# A nanobody on the strands and helix of a thioredoxin family protein

The nanobody covered a largely hydrophobic patch of strands on its target, a thioredoxin family protein from Gammaproteobacteria, together with a neighbouring helix and bordering loops. All structures and changes in binding described here were computed, and none was measured.

Target sequence: AGQPVLLDWYADWCISCKVIEHEVLNAAQVQPQLAAFKLLRFDISASNAEQRSLLDRYQLFGPPALLFFAANGSEITADRVIGEINAGEFAQILTRVRGKLGL

Starting nanobody: QVQLQESGGGLVQAGDSLRLSCTTSGSTSILFPTGWFRQAPGEEREFGASINFVGFTDYADSVKGRFTISRDNAKNTVYLQMNSLKAEDTAVYYCAALPIGLGDFRRDAEYWGQGTQVTVSS

Computed backbone of the complex, before any changes:
């Protein structure tokens, strides 16, 4: 069986994305839990029509956004992280998501 | 604008093997579940196999054990290895893709190649 996916909607111009990367994703209370996931990134820095269309398809307005998918590709929509979040809050979300996935 | 290009179809004898390839393009296409459907003359298109970026695979019962799907992410290519081919495997084989999480691949596959003919003679 494959790993579940954490999909990171990112842009170079997105200051909040960089804060999340450095202060949340790299936090000591978060990092061990991330090992259960395959981390993937949609880089939407170009803001082109294809990227805008994908944002619309996922009902997103822009970065930052963190979306979770089971290994079979089904999204766990209840646990989307839209906008900024601190490490403690994200660690709780990771615990909940891992519980839903039996991890 | 995901584009899919199939190759590898042809005429073979029953019992032979054949490998199909599907090359994808587009900046985000590697994140898309990708797979194969087939359509025999006079029949509806039916699901064959799929694989996602993390290697999770799914197979129709009719091909399970004989067909193997794999992917080479560095080459943006998905392969369908078809072994022990039978006359009933004769069909046009279509590569298809779906953005991750936007539906069920079997039902909702969205991007399609032009198809490649596989003919299995007795």
């Amino acid at each position: 069986a494959g790993q579940p996916v954490l999909l990171d909607w990112y842009a170079d111009w997105c200051i909040s994305c960089k804060v999340i990367e450095h202060e949340v994703l790299n936090a000591a209370q978060v990092q061990p839990q991330l090992a259960a996931f395959k981390l993937l990134r949609f880089d939407i820095s170009a803001s082109n029509a294809e990227q805008r269309s994908l944002l619309d398809r996922y009902q997103l307005f822009g970065p930052p956004a963190l979306l979770f998918f089971a290994a079979n590709g089904s999204e766990i929509t209840a646990d989307r992280v839209i906008g900024e979040i601190n490490a403690g809050e994200f660690a709780q979300i990771l615990t909940r998501v891992r519980g839903k996935l039996g991890l | 604008q995901v584009q899919l290009q199939e190759s590898g179809g042809g005429l073979v004898q029953a019992g032979d093997s054949l490998r199909l390839s599907c090359t994808t393009s587009g900046s985000t296409s590697i994140l898309f579940p990708t797979g194969w459907f087939r359509q025999a003359p006079g029949e509806e298109r039916e699901f064959g196999a799929s694989i996602n970026f993390v290697g999770f695979t799914d197979y129709a019962d009719s091909v399970k054990g004989r067909f193997t799907i794999s992917r080479d992410n560095a080459k943006n290519t998905v392969y369908l290895q078809m072994n022990s081919l039978k006359a009933e495997d004769t069909a046009v084989y279509y590569c298809a893709a779906l953005p991750i999480g936007l539906g069920d691949f079997r039902r909702d596959a969205e991007y399609w190649g032009q198809g490649t003919q596989v003919t299995v003679s007795s």

Residues are numbered sequentially along each chain, without an antibody numbering scheme. The binder's CDR1 lay against target Leu7, Phe42 and Leu54, and CDR2 against target Gly2, Lys38, Leu40, Ala71 and Asn72. CDR3 reached target Phe69, Gly73 and the helix residues Arg57 and Tyr58. Each mutant carried replacements in the binder and was compared with the incumbent, the best design up to that point.

## CDR2 and CDR3 across the patch

Binding after placing isoleucine at Val54 and histidine at Leu102 was predicted to be far weaker. Val54 had touched target Gly2 and Lys38, while Leu102 had lain against target Arg57 and Tyr58. The mutant could not be placed reliably on the target, and the effects of the two replacements could not be separated.

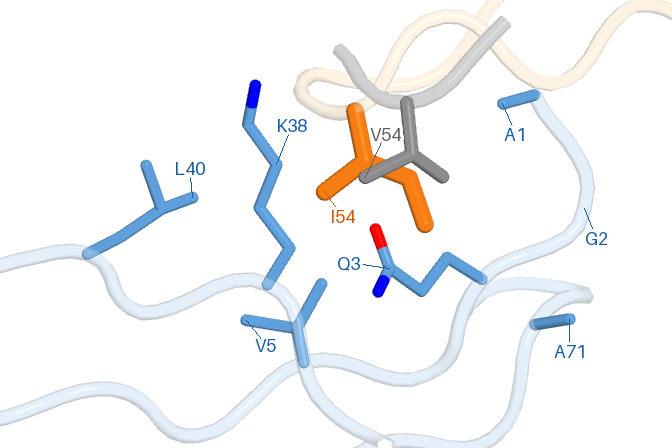
Isoleucine in place of Val54 near target Gly2 and Lys38, with the old side chain gray, the new one orange and target residues blue. Each close-up shows one of several predicted models, with close polar atoms joined by dashes; the text follows the consensus of the predictions, so the two can differ.

Tyrosine in place of Pro99 was predicted to stabilize the complex. Proline had only grazed target Arg57 and Tyr58, whereas tyrosine packed against target Leu54 and hydrogen-bonded to target Glu50. Binder Ile100 also gained target Val5, although Thr28 lost target Leu54 and Gly101 lost its backbone hydrogen bond to target Gly73. Covering the helix leucine with a ring probably outweighed those losses. This mutant became the incumbent.

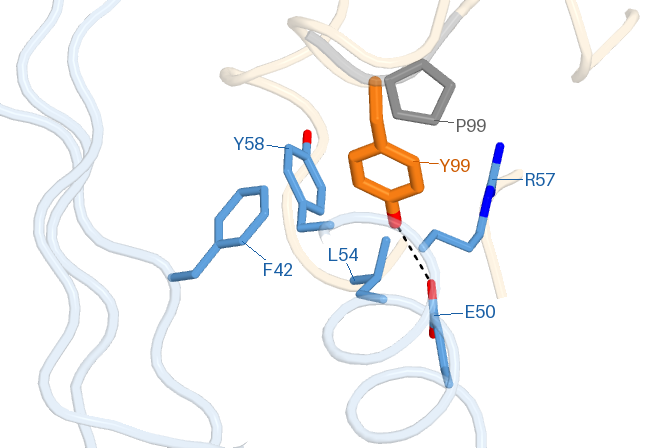
Tyrosine in place of Pro99, with target Glu50, Leu54, Arg57 and Tyr58.

With tyrosine in place of Phe53 and glycine in place of Leu102, predicted affinity decreased sharply. Phe53 had rested on target Lys38 and Leu40, and no dependable pose emerged for the mutant. Either a hydroxyl near nonpolar surface or the removal of the leucine side chain could have been responsible.

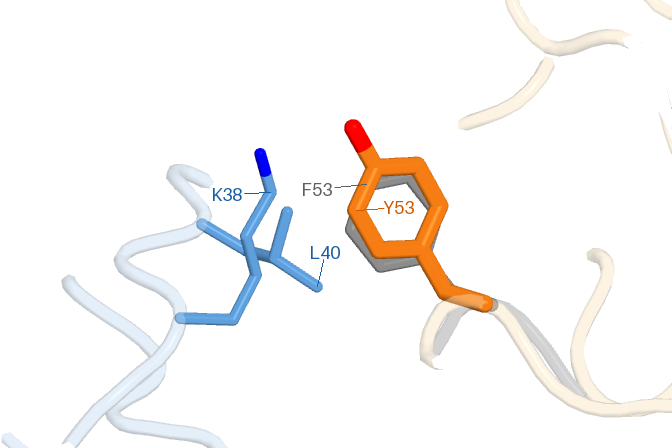
Tyrosine in place of Phe53, laid onto the earlier pose beside target Lys38 and Leu40.

Following the introduction of aspartate in place of Glu110, modelled binding was essentially unaltered. The shorter acid kept the salt bridge to target Arg57, suggesting that charge mattered more than reach. Elsewhere, binder Phe32 took over from Leu31 against target Leu40. The incumbent kept its glutamate.

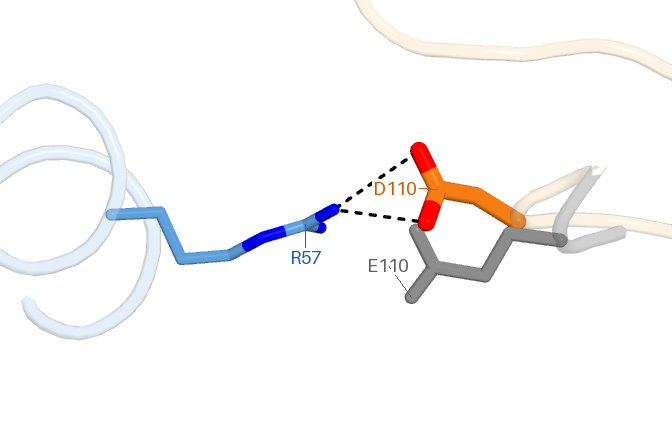
Aspartate in place of Glu110, with target Arg57.

## CDR1 on the strands

Binding with aspartate in place of Leu31 was computed to be much weaker. In the incumbent, this leucine touched target Leu40, and so did the aspartate, but a carboxylate pressed against a hydrocarbon probably gives up water with little in return. CDR2 shifted too: Phe53 traded target Lys38 for Val5, and Phe56 left target Ala71 and Asn72.

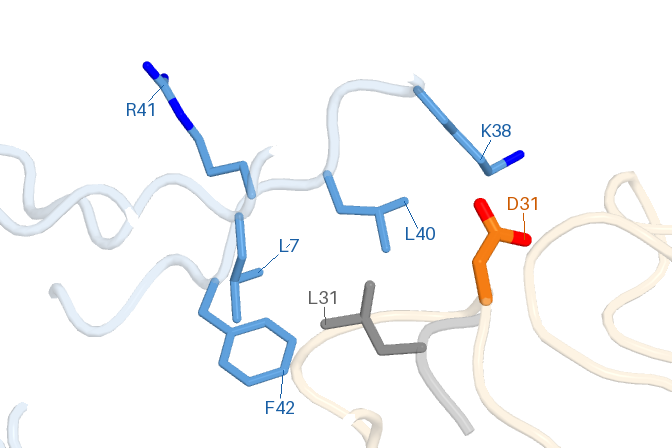
Aspartate in place of Leu31, with target Leu7, Leu40 and Phe42.

Isoleucine in place of Leu31, combined with glycine in place of Leu102, was predicted to destabilize the complex greatly. The leucines had contacted target Leu40 and the Arg57–Tyr58 pair, respectively, and the mutant's position was uncertain. Since the glycine had also appeared in an earlier poorly placed mutant, this said little about isoleucine itself.

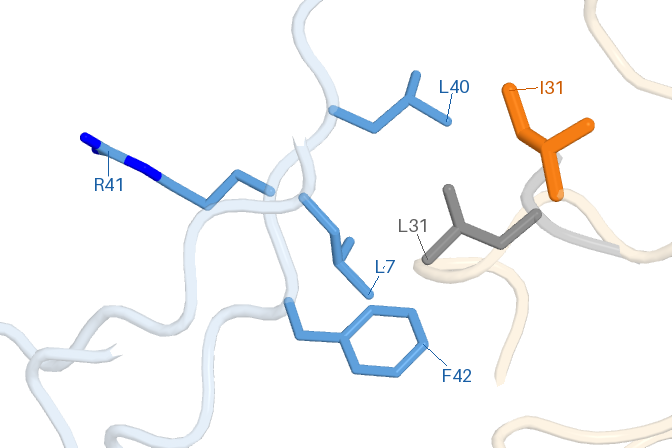
Isoleucine in place of Leu31, laid onto the earlier pose near target Leu7, Leu40 and Phe42.

## The loop edge and the helix

Expected affinity fell steeply with arginine in place of Val54 and phenylalanine in place of Tyr99. Valine had fitted against target Gly2, Lys38 and Ala71. Arginine hydrogen-bonded to target Gln3 but brought its positive charge close to Lys38, a likely repulsion. Phenylalanine still touched target Leu54 but had no hydroxyl for Glu50. The binder made new contacts through Val2, Ser27 and Ile30, while Leu31 and Phe53 left target Leu40 and Asn52 lost its hydrogen bond. Neither replacement could be blamed alone.

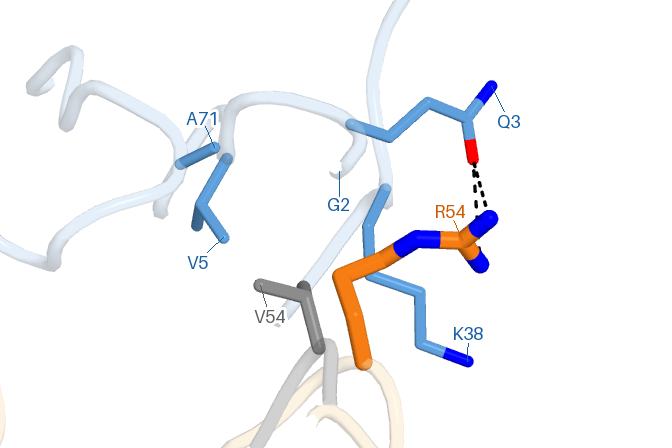
Arginine in place of Val54, with target Gly2, Gln3, Lys38 and Ala71.

Following a change to arginine in place of Tyr99, predicted binding was greatly reduced. No convincing arrangement was found to succeed the ring's contacts with target Glu50 and Leu54. Arginine might have paired with Glu50, but a flexible cation was perhaps a poor cover for a leucine with target Arg57 nearby.

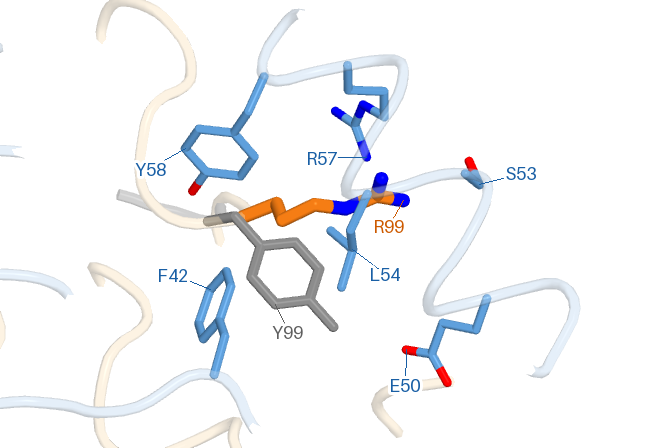
Arginine in place of Tyr99, laid onto the earlier pose among target Glu50, Leu54 and Arg57.

Binding after substituting aspartate for Asn52 and isoleucine for Val54 was modelled as weaker. Asparagine had hydrogen-bonded to the backbone of target Ala71; aspartate, whose side chain normally cannot donate such a bond, made no lasting contact. Isoleucine gained target Gln3 but lost Ala71, and binder Phe56 lost target Ala71 and Asn72. Together, the replacements appeared to loosen CDR2 from this loop.

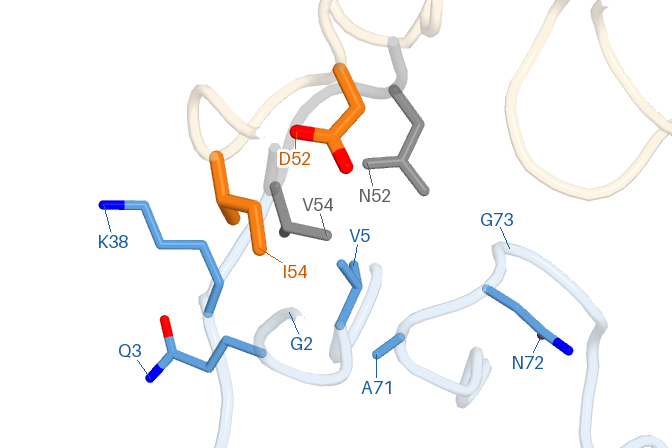
Isoleucine in place of Val54 and aspartate in place of Asn52, with target Lys38, Ala71 and Asn72.

Glutamate in place of Leu102 was predicted to be strongly destabilizing. Although target Arg57 offered an opposite charge, the mutant had no trustworthy pose. Histidine, glycine and glutamate had all appeared here in poorly placed mutants, and this replacement, made alone, suggested that leucine's nonpolar packing on target Arg57 and Tyr58 was important.

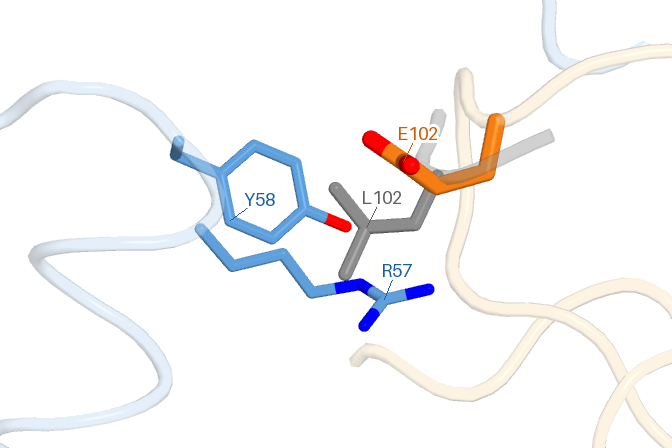
Glutamate in place of Leu102, with target Arg57 and Tyr58.

With tyrosine in place of Phe56 and tryptophan in place of Tyr99, predicted affinity increased. Tyr56 kept the contacts with target Ala71 and Asn72. Trp99 stayed on target Leu54 without the hydrogen bond to Glu50, so that bond was evidently dispensable in this combination. The broader ring may have covered the helix better, but the contacts did not reveal which replacement helped. Both were carried forward in the new incumbent.

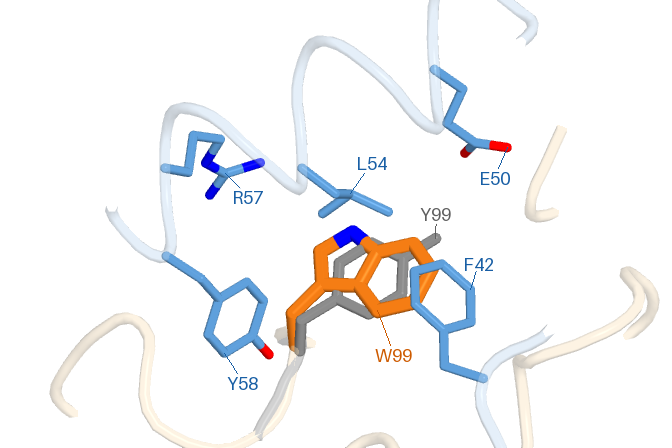
Tryptophan in place of Tyr99, with target Glu50, Leu54 and Arg57.

Following the pairing of isoleucine in place of Val54 with phenylalanine in place of Trp99, computed binding was greatly reduced. Valine had touched target Gly2, Gln3, Lys38 and Ala71, of which isoleucine kept only Gln3 and Lys38. Phenylalanine met target Leu54 with a smaller ring, and binder Ser27 gained a hydrogen bond to target Glu50. Poorer fit at either site could have contributed.

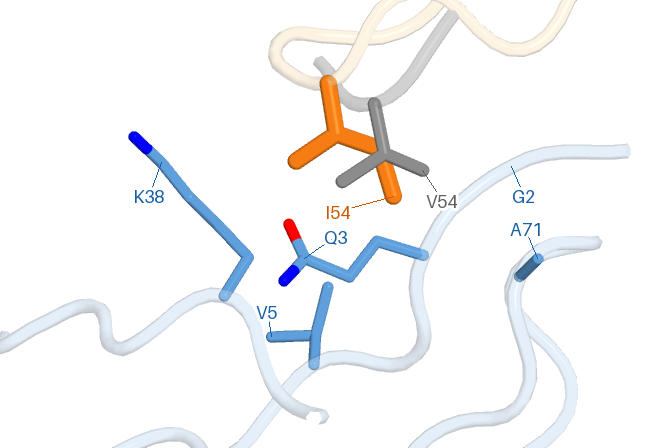
Isoleucine in place of Val54, with target Gly2, Gln3, Lys38 and Ala71.

## Around target Arg57, Lys38 and Leu54

Binding with tryptophan in place of Glu110 was expected to be far weaker. The replacement removed the charge that paired with target Arg57, and the resulting pose was unreliable. Given that aspartate had been tolerated, the site seemed to favor an acid, although tryptophan's bulk may also have interfered.

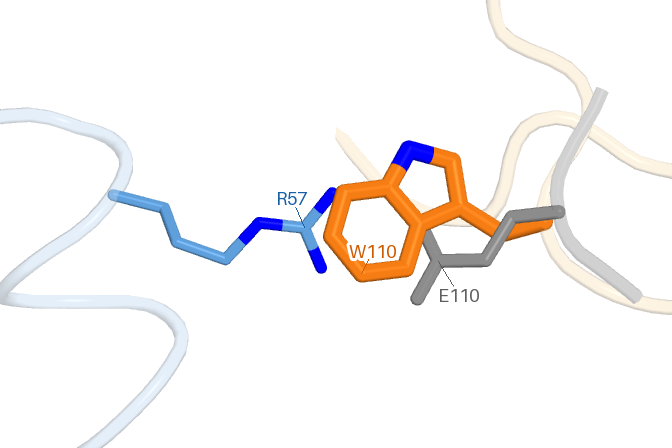
Tryptophan in place of Glu110, laid onto the earlier pose beside target Arg57.

Threonine in place of Val54 destabilized the modelled complex. It retained target Lys38 but lost Gly2, Gln3 and Ala71. Threonine has nearly valine's shape, with a hydroxyl replacing one methyl, so the added polarity was the likely cost.

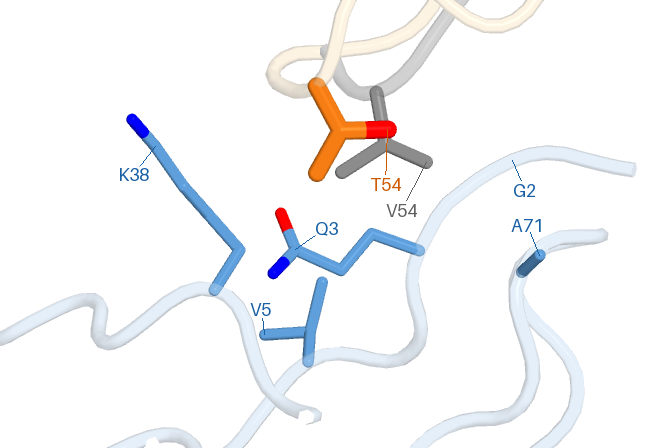
Threonine in place of Val54, with target Gly2, Gln3, Lys38 and Ala71.

Predicted affinity dropped sharply with leucine in place of Val54. Leucine kept target Lys38 and reached Val5, but it too lost Gly2, Gln3 and Ala71. Hydrophobicity alone was apparently insufficient: the site seemed to need valine's compact shape as well.

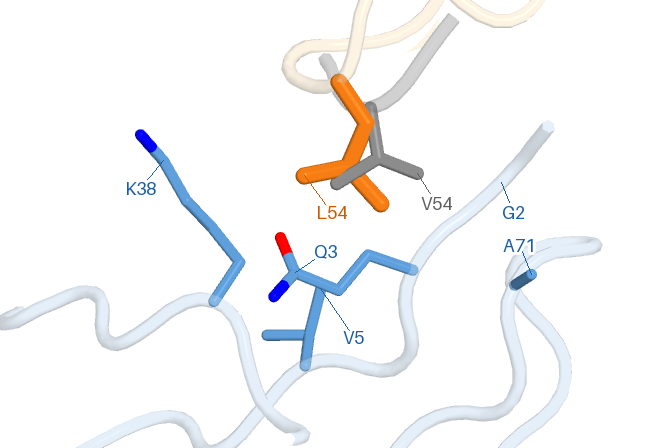
Leucine in place of Val54, with target Val5, Lys38 and Ala71.

Following a return to proline in place of Trp99, predicted binding was reduced. Proline touched target Tyr58 but gave up Leu54, supporting the inference that a large ring was useful against that leucine.

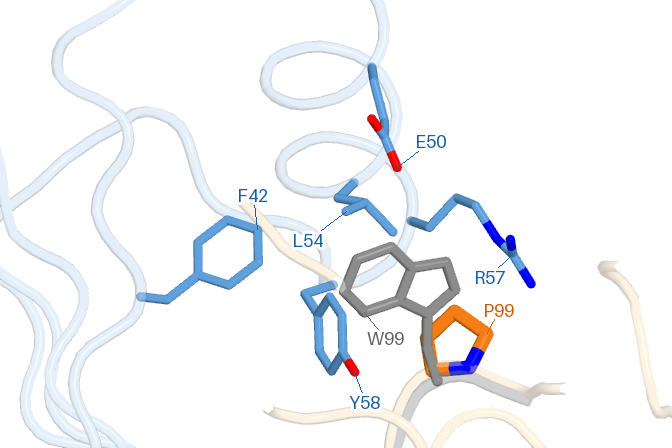
Proline in place of Trp99, with target Leu54 and Tyr58.

## The whole interface

The best design carried tyrosine in place of Phe56 and tryptophan in place of Pro99. It was predicted to bind better than the starting nanobody, with moderate confidence in its modelled interface.

Final nanobody: QVQLQESGGGLVQAGDSLRLSCTTSGSTSILFPTGWFRQAPGEEREFGASINFVGYTDYADSVKGRFTISRDNAKNTVYLQMNSLKAEDTAVYYCAALWIGLGDFRRDAEYWGQGTQVTVSS

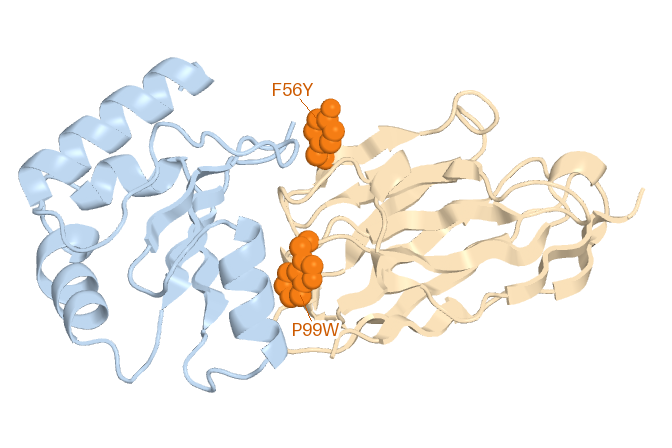
The final complex, with the target pale blue, the binder pale orange and the side chains that differ from the start as orange spheres.

Along the target's helix, the predictions favored tryptophan or tyrosine at binder position 99 against Leu54, leucine at 102 against Arg57 and Tyr58, and an acid at 110 for Arg57. At the loop edge they favored valine at 54, small and nonpolar, and the best design kept Asn52 bonded to the backbone of target Ala71 with an aromatic ring at 56 alongside. Binder Leu31, Phe53 and Ile100 supplied hydrophobic cover for the strands, though only Leu31 was tested alone.

The predictions argued against acids at binder positions 31 and 102, proline or arginine at 99, tryptophan at 110, and larger or more polar side chains at 54. Phenylalanine at 99 remained doubtful, having appeared only alongside replacements of Val54.